Biochemist: The target is small ribosomal subunit protein bS6 from a Deltaproteobacteria bacterium.

Target sequence: MIREYETLYIVSPELDKGNIDNLNNKMKSIVQENGGKVIRLTRWGKRDLAYKIKKYNSGFYVHLNYFGEGRTVTELQRNLRLNENILRYLTVKLSEAVDIGSKESLPDTDLEIKKPEQTEQKEGEAQDHKEEITGGNE

Starting minibinder: MKRIVEIKKSDPRATLRDLMISLLGIRGVNSVNIDIKEDYLILYIDSSVDNDEDIARVIRENGYEILTFRVQ

Here is the predicted structure of the unmutated complex.
Amino acid sequence: MIREYETLYIVSPELDKGNIDNLNNKMKSIVQENGGKVIRLTRWGKRDLAYKIKKYNSGFYVHLNYFGEGRTVTELQRNLRLNENILRYLTVKLSEAVDIGSKESLPDTDLEIKKPEQTEQKEGEAQDHKEEITGGNE
Amino acid sequence: MKRIVEIKKSDPRATLRDLMISLLGIRGVNSVNIDIKEDYLILYIDSSVDNDEDIARVIRENGYEILTFRVQ
């Protein structure tokens, strides 16, 4: 049975962009090769960890939304668990996706830092250019 | 050591993504699996230490109520 899942994983801060991209492509390939379909990979950026994990105080958070079967998730999580560059991971099993075509695959993206209507006040001018904040660092 | 925790959203502003981030920030938690049910969530938490108080605190701070908390 095809279901919709989200997996959030944390990547070692020592990996450079190219190696992170390769790791992310590997995870997408695992989903696709094991009966799944990637909907979107979103990079949440570098974030501080509340506690050290393997001596690191930060990590790169990656969100993967996908359709799959139980074997899809099992193989993805096995690869996450065995990869020394994955610090932690969490998977959510959403309701079943009745139709695998109900969502199209989208290009990889970065987490958008929303112009916060609730952010007090960039004094109403949410276009403060200086605030190129990466999504995970706040 | 595995924990199975059933929780229910109690604050309408609570979001699953904020909970996910907070759970991964708990010392000793290695991985989490979450099953969404009609009226509640089931968390399967793999932890290397005894951190039940931290898990419970994080869940409540994120606007969820704990229905059951079991340790395997």

Structural biologist: Every structure and binding effect here is a computed prediction, not a measurement.

Biochemist: The first design has N30F and I34E, in binder strand 2. N30 grazes target R88 and Y89; I34 packs against target L90 and V92 and pairs backbones with T91 and K93. Are they worth keeping?

Structural biologist: No, predicted binding declines sharply. The binder cannot be placed reliably, possibly because glutamate puts a charge on a hydrophobic patch.

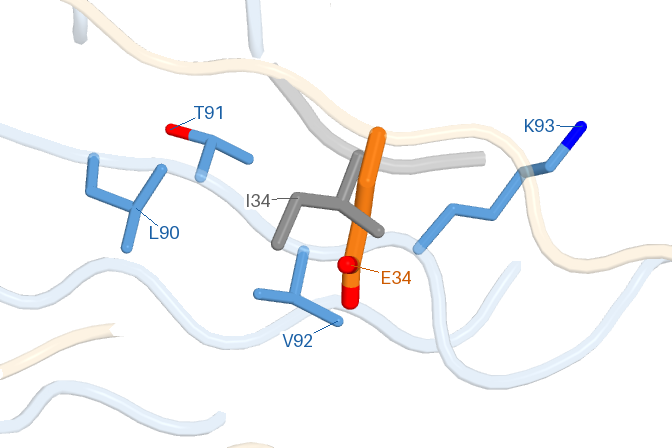
I34E beside target L90 and V92, with the old side chain gray, the new orange and the target blue. The close-ups each come from a single predicted structure, whose polar contacts are dashed; the text follows the consensus of the predictions, so the two can differ.

Biochemist: In the binder's first helix, L16 touches target V92 and L23 touches target L90. Would L16K with L23V bind any differently?

Structural biologist: Essentially no differently, by prediction, so the parent stays. K16 forms a salt bridge with target E6 while V23 loses steady contact, so gain and loss may cancel.

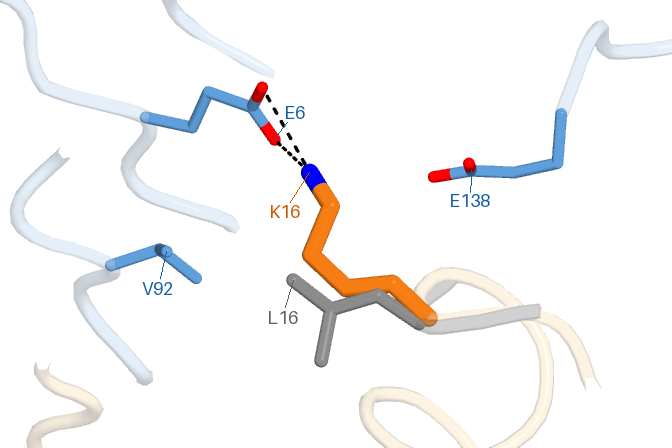
L16K near target E6 and V92.

Biochemist: G25A alters a helix residue skimming target A50 and Y51, and I34V shortens the side chain on target L90 and V92. Should I worry?

Structural biologist: Yes, binding is predicted to worsen greatly. A25 makes a backbone hydrogen bond to target Y51, and V34 keeps its pairing but loses target L90. That lost packing may matter, though either mutation could be responsible.

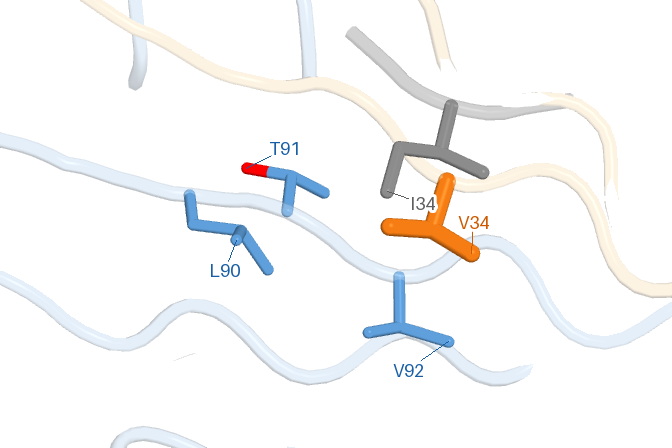
I34V beside target L90, T91 and V92.

Biochemist: The binder's helical D18 has no steady contact, while I36 in strand 2 touches target V92 and L94 and pairs with K93. How does D18P with I36V compare with the parent?

Structural biologist: It outperforms it in predicted affinity and becomes the new parent. V36 gives up target V92, keeps K93 and L94, and adds a backbone hydrogen bond to S95. P18 makes no steady contact but might reshape the helix; neither can be credited alone.

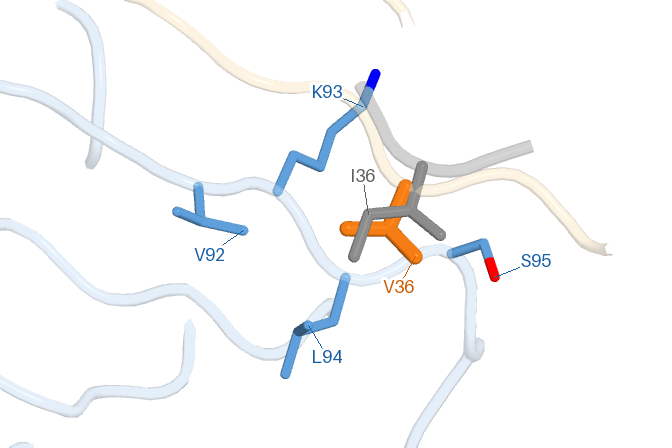
I36V alongside target V92 through S95.

Biochemist: K9R changes a noncontacting residue in strand 1, and L16E replaces the leucine on target V92. Does this design bind less well?

Structural biologist: Yes, far less well in the model. Neither new residue holds a contact. Since lysine at 16 was tolerated and reached target E6, glutamate may be repelled there.

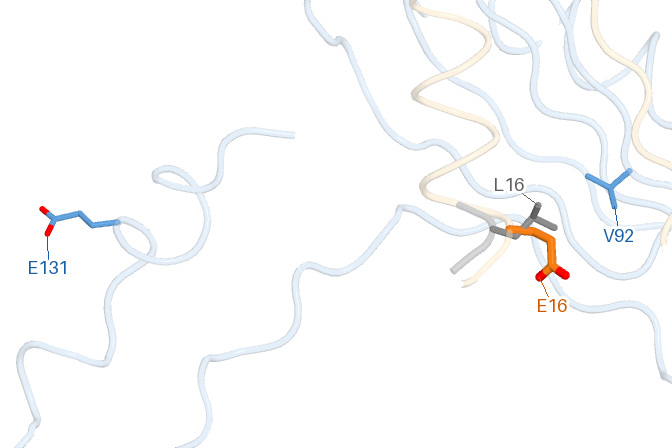
L16E with target V92 and E131.

Biochemist: The binder's loop residue V29 hydrogen-bonds through its backbone to target R88, and I34 covers target L90 and V92. Does V29D with I34K improve recognition?

Structural biologist: No, predicted recognition is far worse, with no dependable binding mode. Burying lysine against hydrophobic residues is probably costly, and the aspartate may contribute.

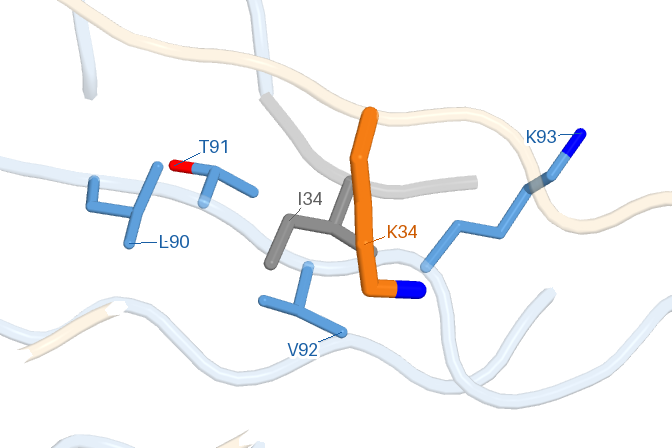
I34K with target L90 through K93.

Biochemist: L23R replaces a helix contact with target L90, and K37S a loop residue brushing target S95. Would they be worth adopting?

Structural biologist: No, modelled binding falls steeply and the docking becomes uncertain. Valine was tolerated at 23, so I suspect arginine's bulk and charge more than the missing leucine.

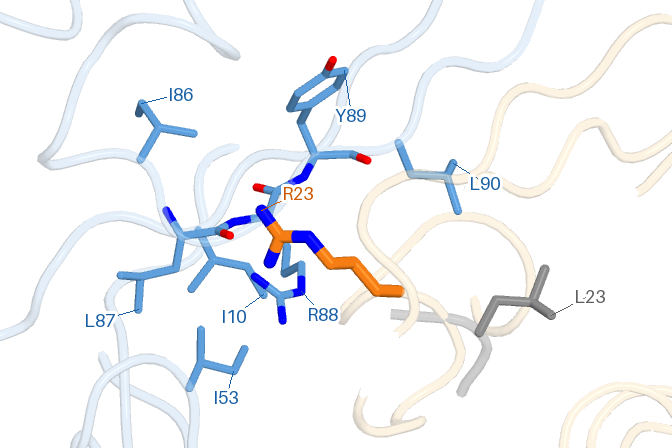
L23R overlaid on the parent's pose, near target I10, R88 and L90.

Biochemist: Binder L16 rests on target V92, and S31 in strand 2 on target Y89. Would L16Y with S31L change binding?

Structural biologist: Yes, it should be weaker, as modelled. Y16 hydrogen-bonds to target E6 and touches V92 and L94, while L31 still meets target Y89. But binder V32 and N33 lose their hydrogen bonds to target Y89 and Q77, which may outweigh the gains.

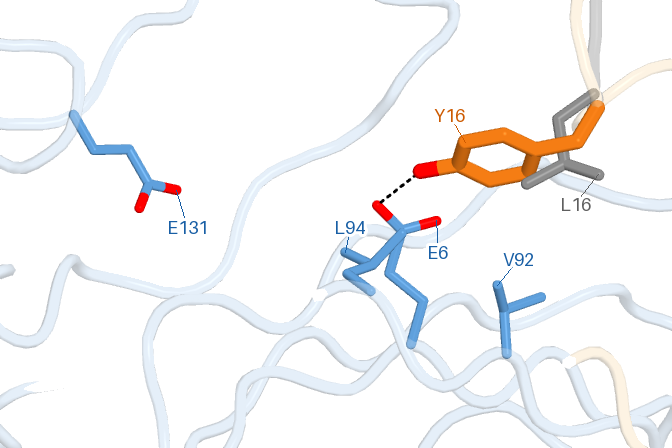
L16Y among target E6, V92 and L94.

Biochemist: Binder R17 leans from the helix onto target W44; I66 in strand 4 has no steady contact. Might R17K with I66V wreck binding?

Structural biologist: No, predicted binding is about the same, and the parent stays. K17 touches target W44 and H63, and V66 remains uninvolved. Lysine's long hydrocarbon stem plausibly substitutes for arginine's.

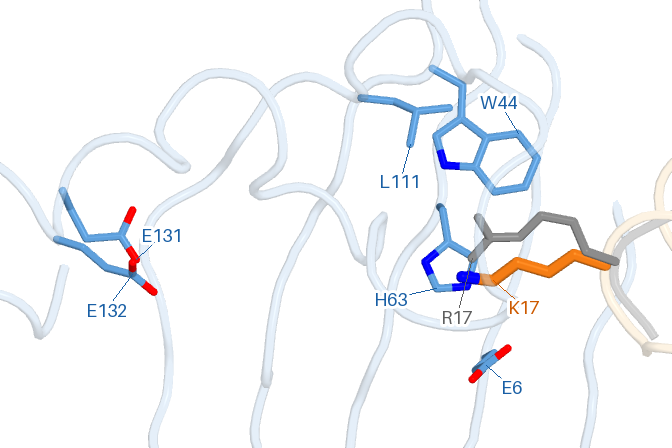
R17K near target W44 and H63.

Biochemist: T15V changes a loop residue grazing target E131, and I34F enlarges the side chain on target L90 and V92. How does affinity compare?

Structural biologist: It is predicted to fall far short of the parent's. V15 has no lasting contact, and F34 retains both packing and pairing. The contacts don't explain the drop, though the ring may fit poorly.

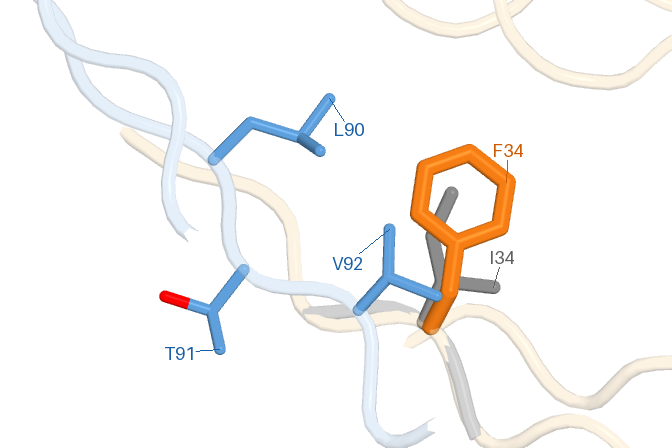
I34F against target L90, T91 and V92.

Biochemist: The binder's helical L24 nestles among target L8, Y89 and L90, while N30 skims target R88 and Y89. Does L24N with N30Q bind less well?

Structural biologist: Yes, much less well by prediction. N24 keeps only target L90, Q30 holds no contact, and binder V32 unpairs from target Y89. A small polar amide probably cannot replace leucine on this hydrophobic surface.

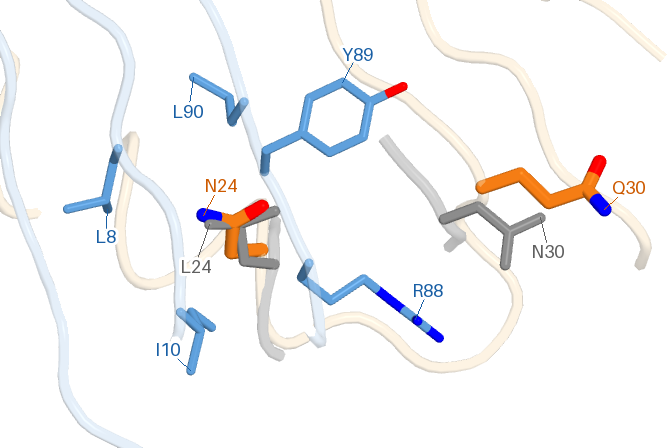
L24N and N30Q with target L8, I10 and R88 through L90.

Biochemist: Binder P12 lies in a loop without steady contact, and N33 in strand 2 hydrogen-bonds to target Q77. Does P12L with N33Y improve recognition?

Structural biologist: No, computed recognition hardly changes, so neither is kept. The binder shifts, Y33 lies against target T91, and binder D35 stops packing against target K93. The Q77 bond seems replaceable.

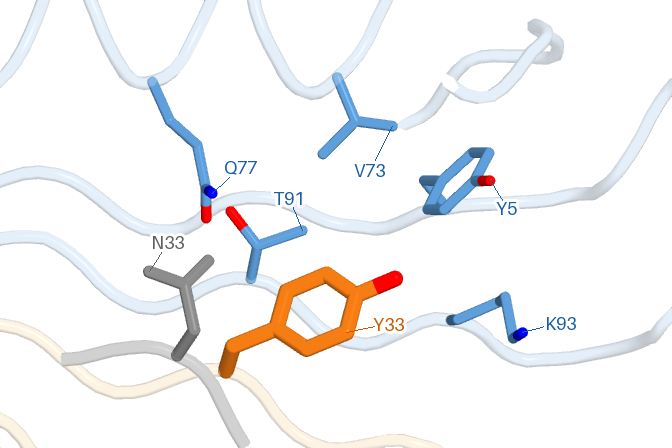
N33Y near target Q77, T91 and K93.

Biochemist: S31T alters the contact with target Y89, and I34Y the one with target L90 and V92. Are these worth keeping?

Structural biologist: No, expected binding declines heavily, and no convincing complex emerges. As with phenylalanine, a ring at 34 may be too bulky.

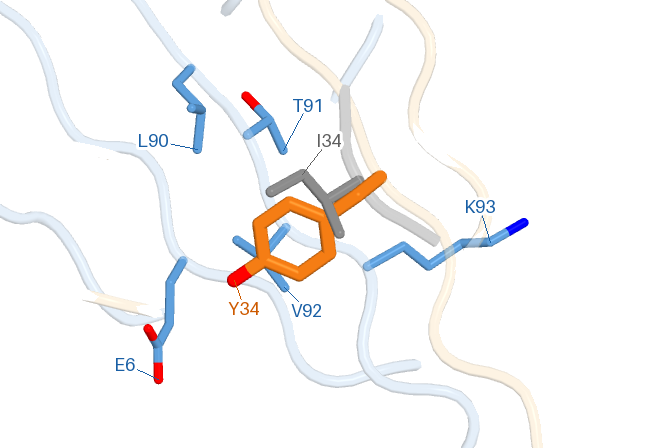
I34Y overlaid on the parent's pose, near target E6, L90 and V92.

Biochemist: Binder R27, in a loop, touches target Y51. Would R27Y bind differently when paired with I34L over target L90 and V92?

Structural biologist: Yes, far more weakly in the prediction. Y27 only grazes target Y51, and L34 stays paired but loses target L90, as valine did. Isoleucine's exact shape may matter, although the loop mutation confounds this.

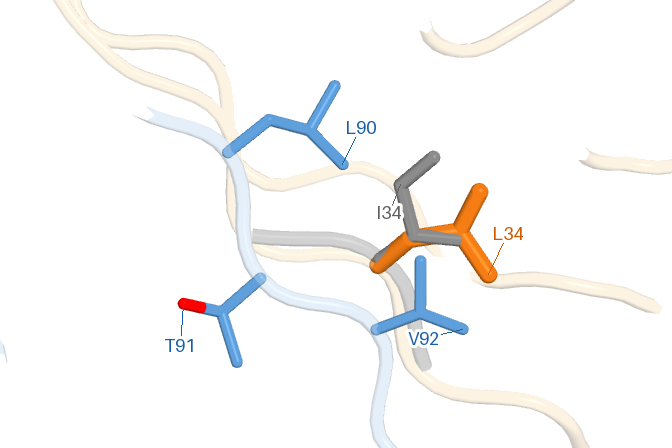
I34L beside target L90, T91 and V92.

Biochemist: L24Y replaces the leucine on target L8, Y89 and L90, and S31T the serine on target Y89. Should I be worried?

Structural biologist: Yes, predicted binding is much worse. Y24 adds packing and hydrogen-bonds to the backbone of target L8 and L90, and T31 keeps its contact. Yet binder V32 unpairs from target Y89, so the larger ring may wedge the strands apart.

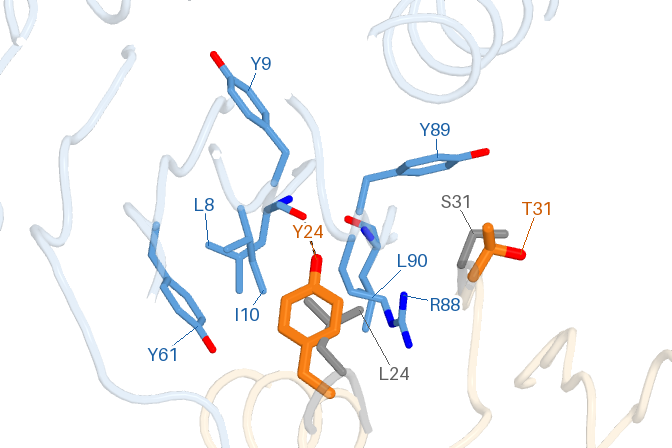
L24Y and S31T with target L8, I10, Y89 and L90.

Biochemist: The binder's loop residue I26 brushes target Y51, and I34 sits on target L90 and V92. How does I26Y with I34D compare?

Structural biologist: Its computed affinity falls far below the parent's, with no trustworthy placement. That matches the other charges tried at 34, presumably because shedding their water is costly.

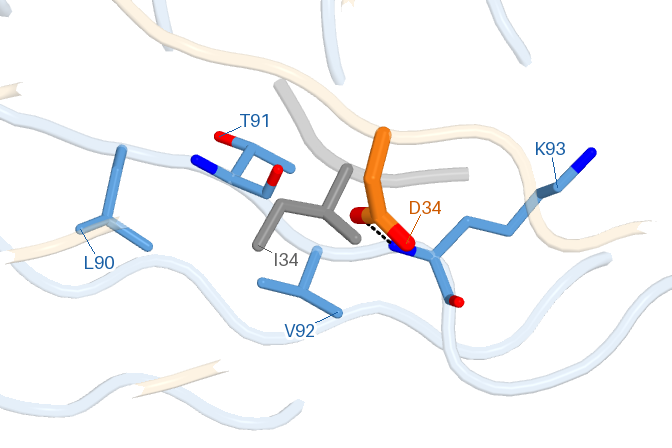
I34D with target L90 through K93.

Biochemist: Y44F in strand 3 and V71P in strand 4 change residues with no steady target contact. Does this design bind less well?

Structural biologist: No, it is predicted to bind better and becomes the parent. Neither new residue engages the target, so contacts don't explain it; an effect on the binder's own fold is possible.

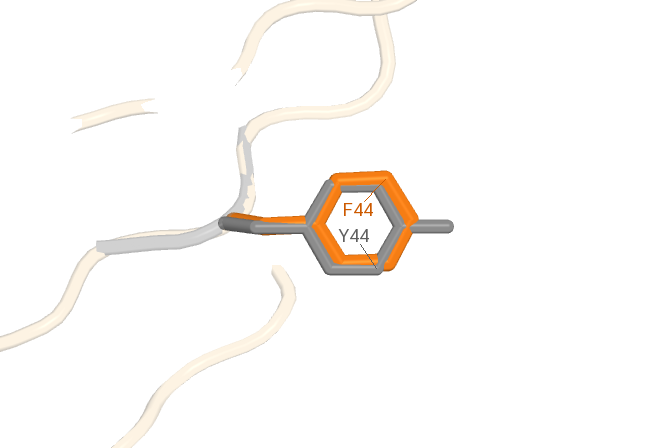
Y44F, with no target residue near enough to draw.

Biochemist: In binder strand 2, V32 pairs with target Y89 and T91 and touches L90; V36 pairs with target K93 and touches L94. Does V32I with V36Y improve recognition?

Structural biologist: No, predicted recognition worsens. Y36 keeps the same partners, but I32 loses the backbone bond to target Y89. Added bulk may loosen that end of the pairing.

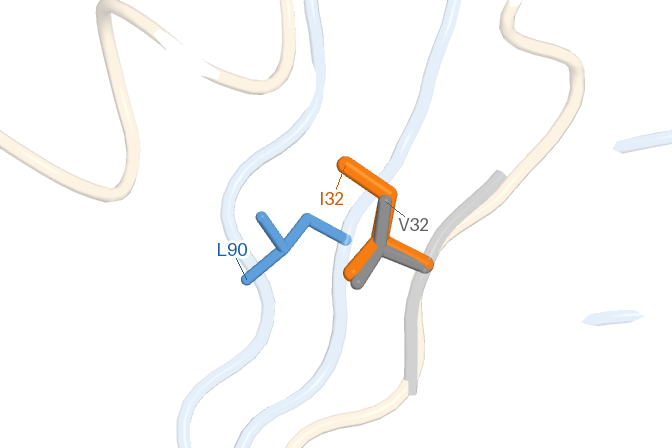
V32I against target L90.

Biochemist: Which design is best overall?

Structural biologist: The one carrying D18P, I36V, Y44F and V71P. Its interface is confidently modelled, and its predicted binding is far better than the start's.

Final sequence: MKRIVEIKKSDPRATLRPLMISLLGIRGVNSVNIDVKEDYLILFIDSSVDNDEDIARVIRENGYEILTFRPQ

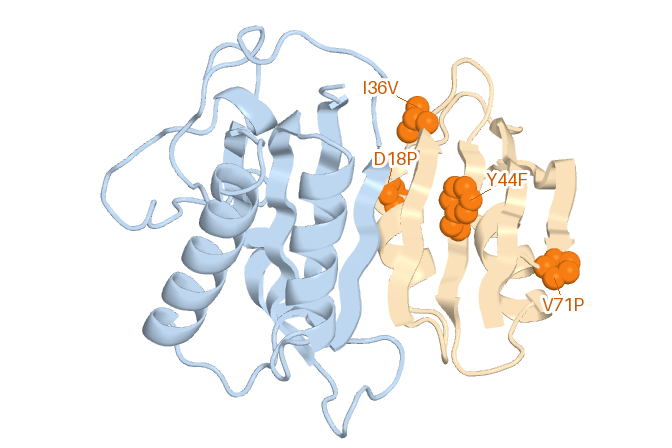
The final complex, with the target pale blue, the binder pale orange and the mutated side chains as orange spheres.

Biochemist: What does this target want from a binder?

Structural biologist: The predictions favor a strand whose V32, I34 and V36 pair with the backbone of target Y89, T91 and K93, with binder D35 forming a salt bridge to K93. Beside it, the binder's helix lays hydrophobic M20 and L24 over the patch around target L8 and L90, while binder R17 and I21 cover target W44.

Mutations came in pairs, so individual preferences are inferences. The predictions favor isoleucine at 34, where every replacement design fared far worse, leucine at 24, and compact residues at 31, 32 and 36. Lysine seems acceptable at 16 or 17, and changes away from the interface may help. They argue against glutamate at 16, arginine at 23, charges or rings at 34, and new contacts gained at the expense of backbone pairing with target Y89.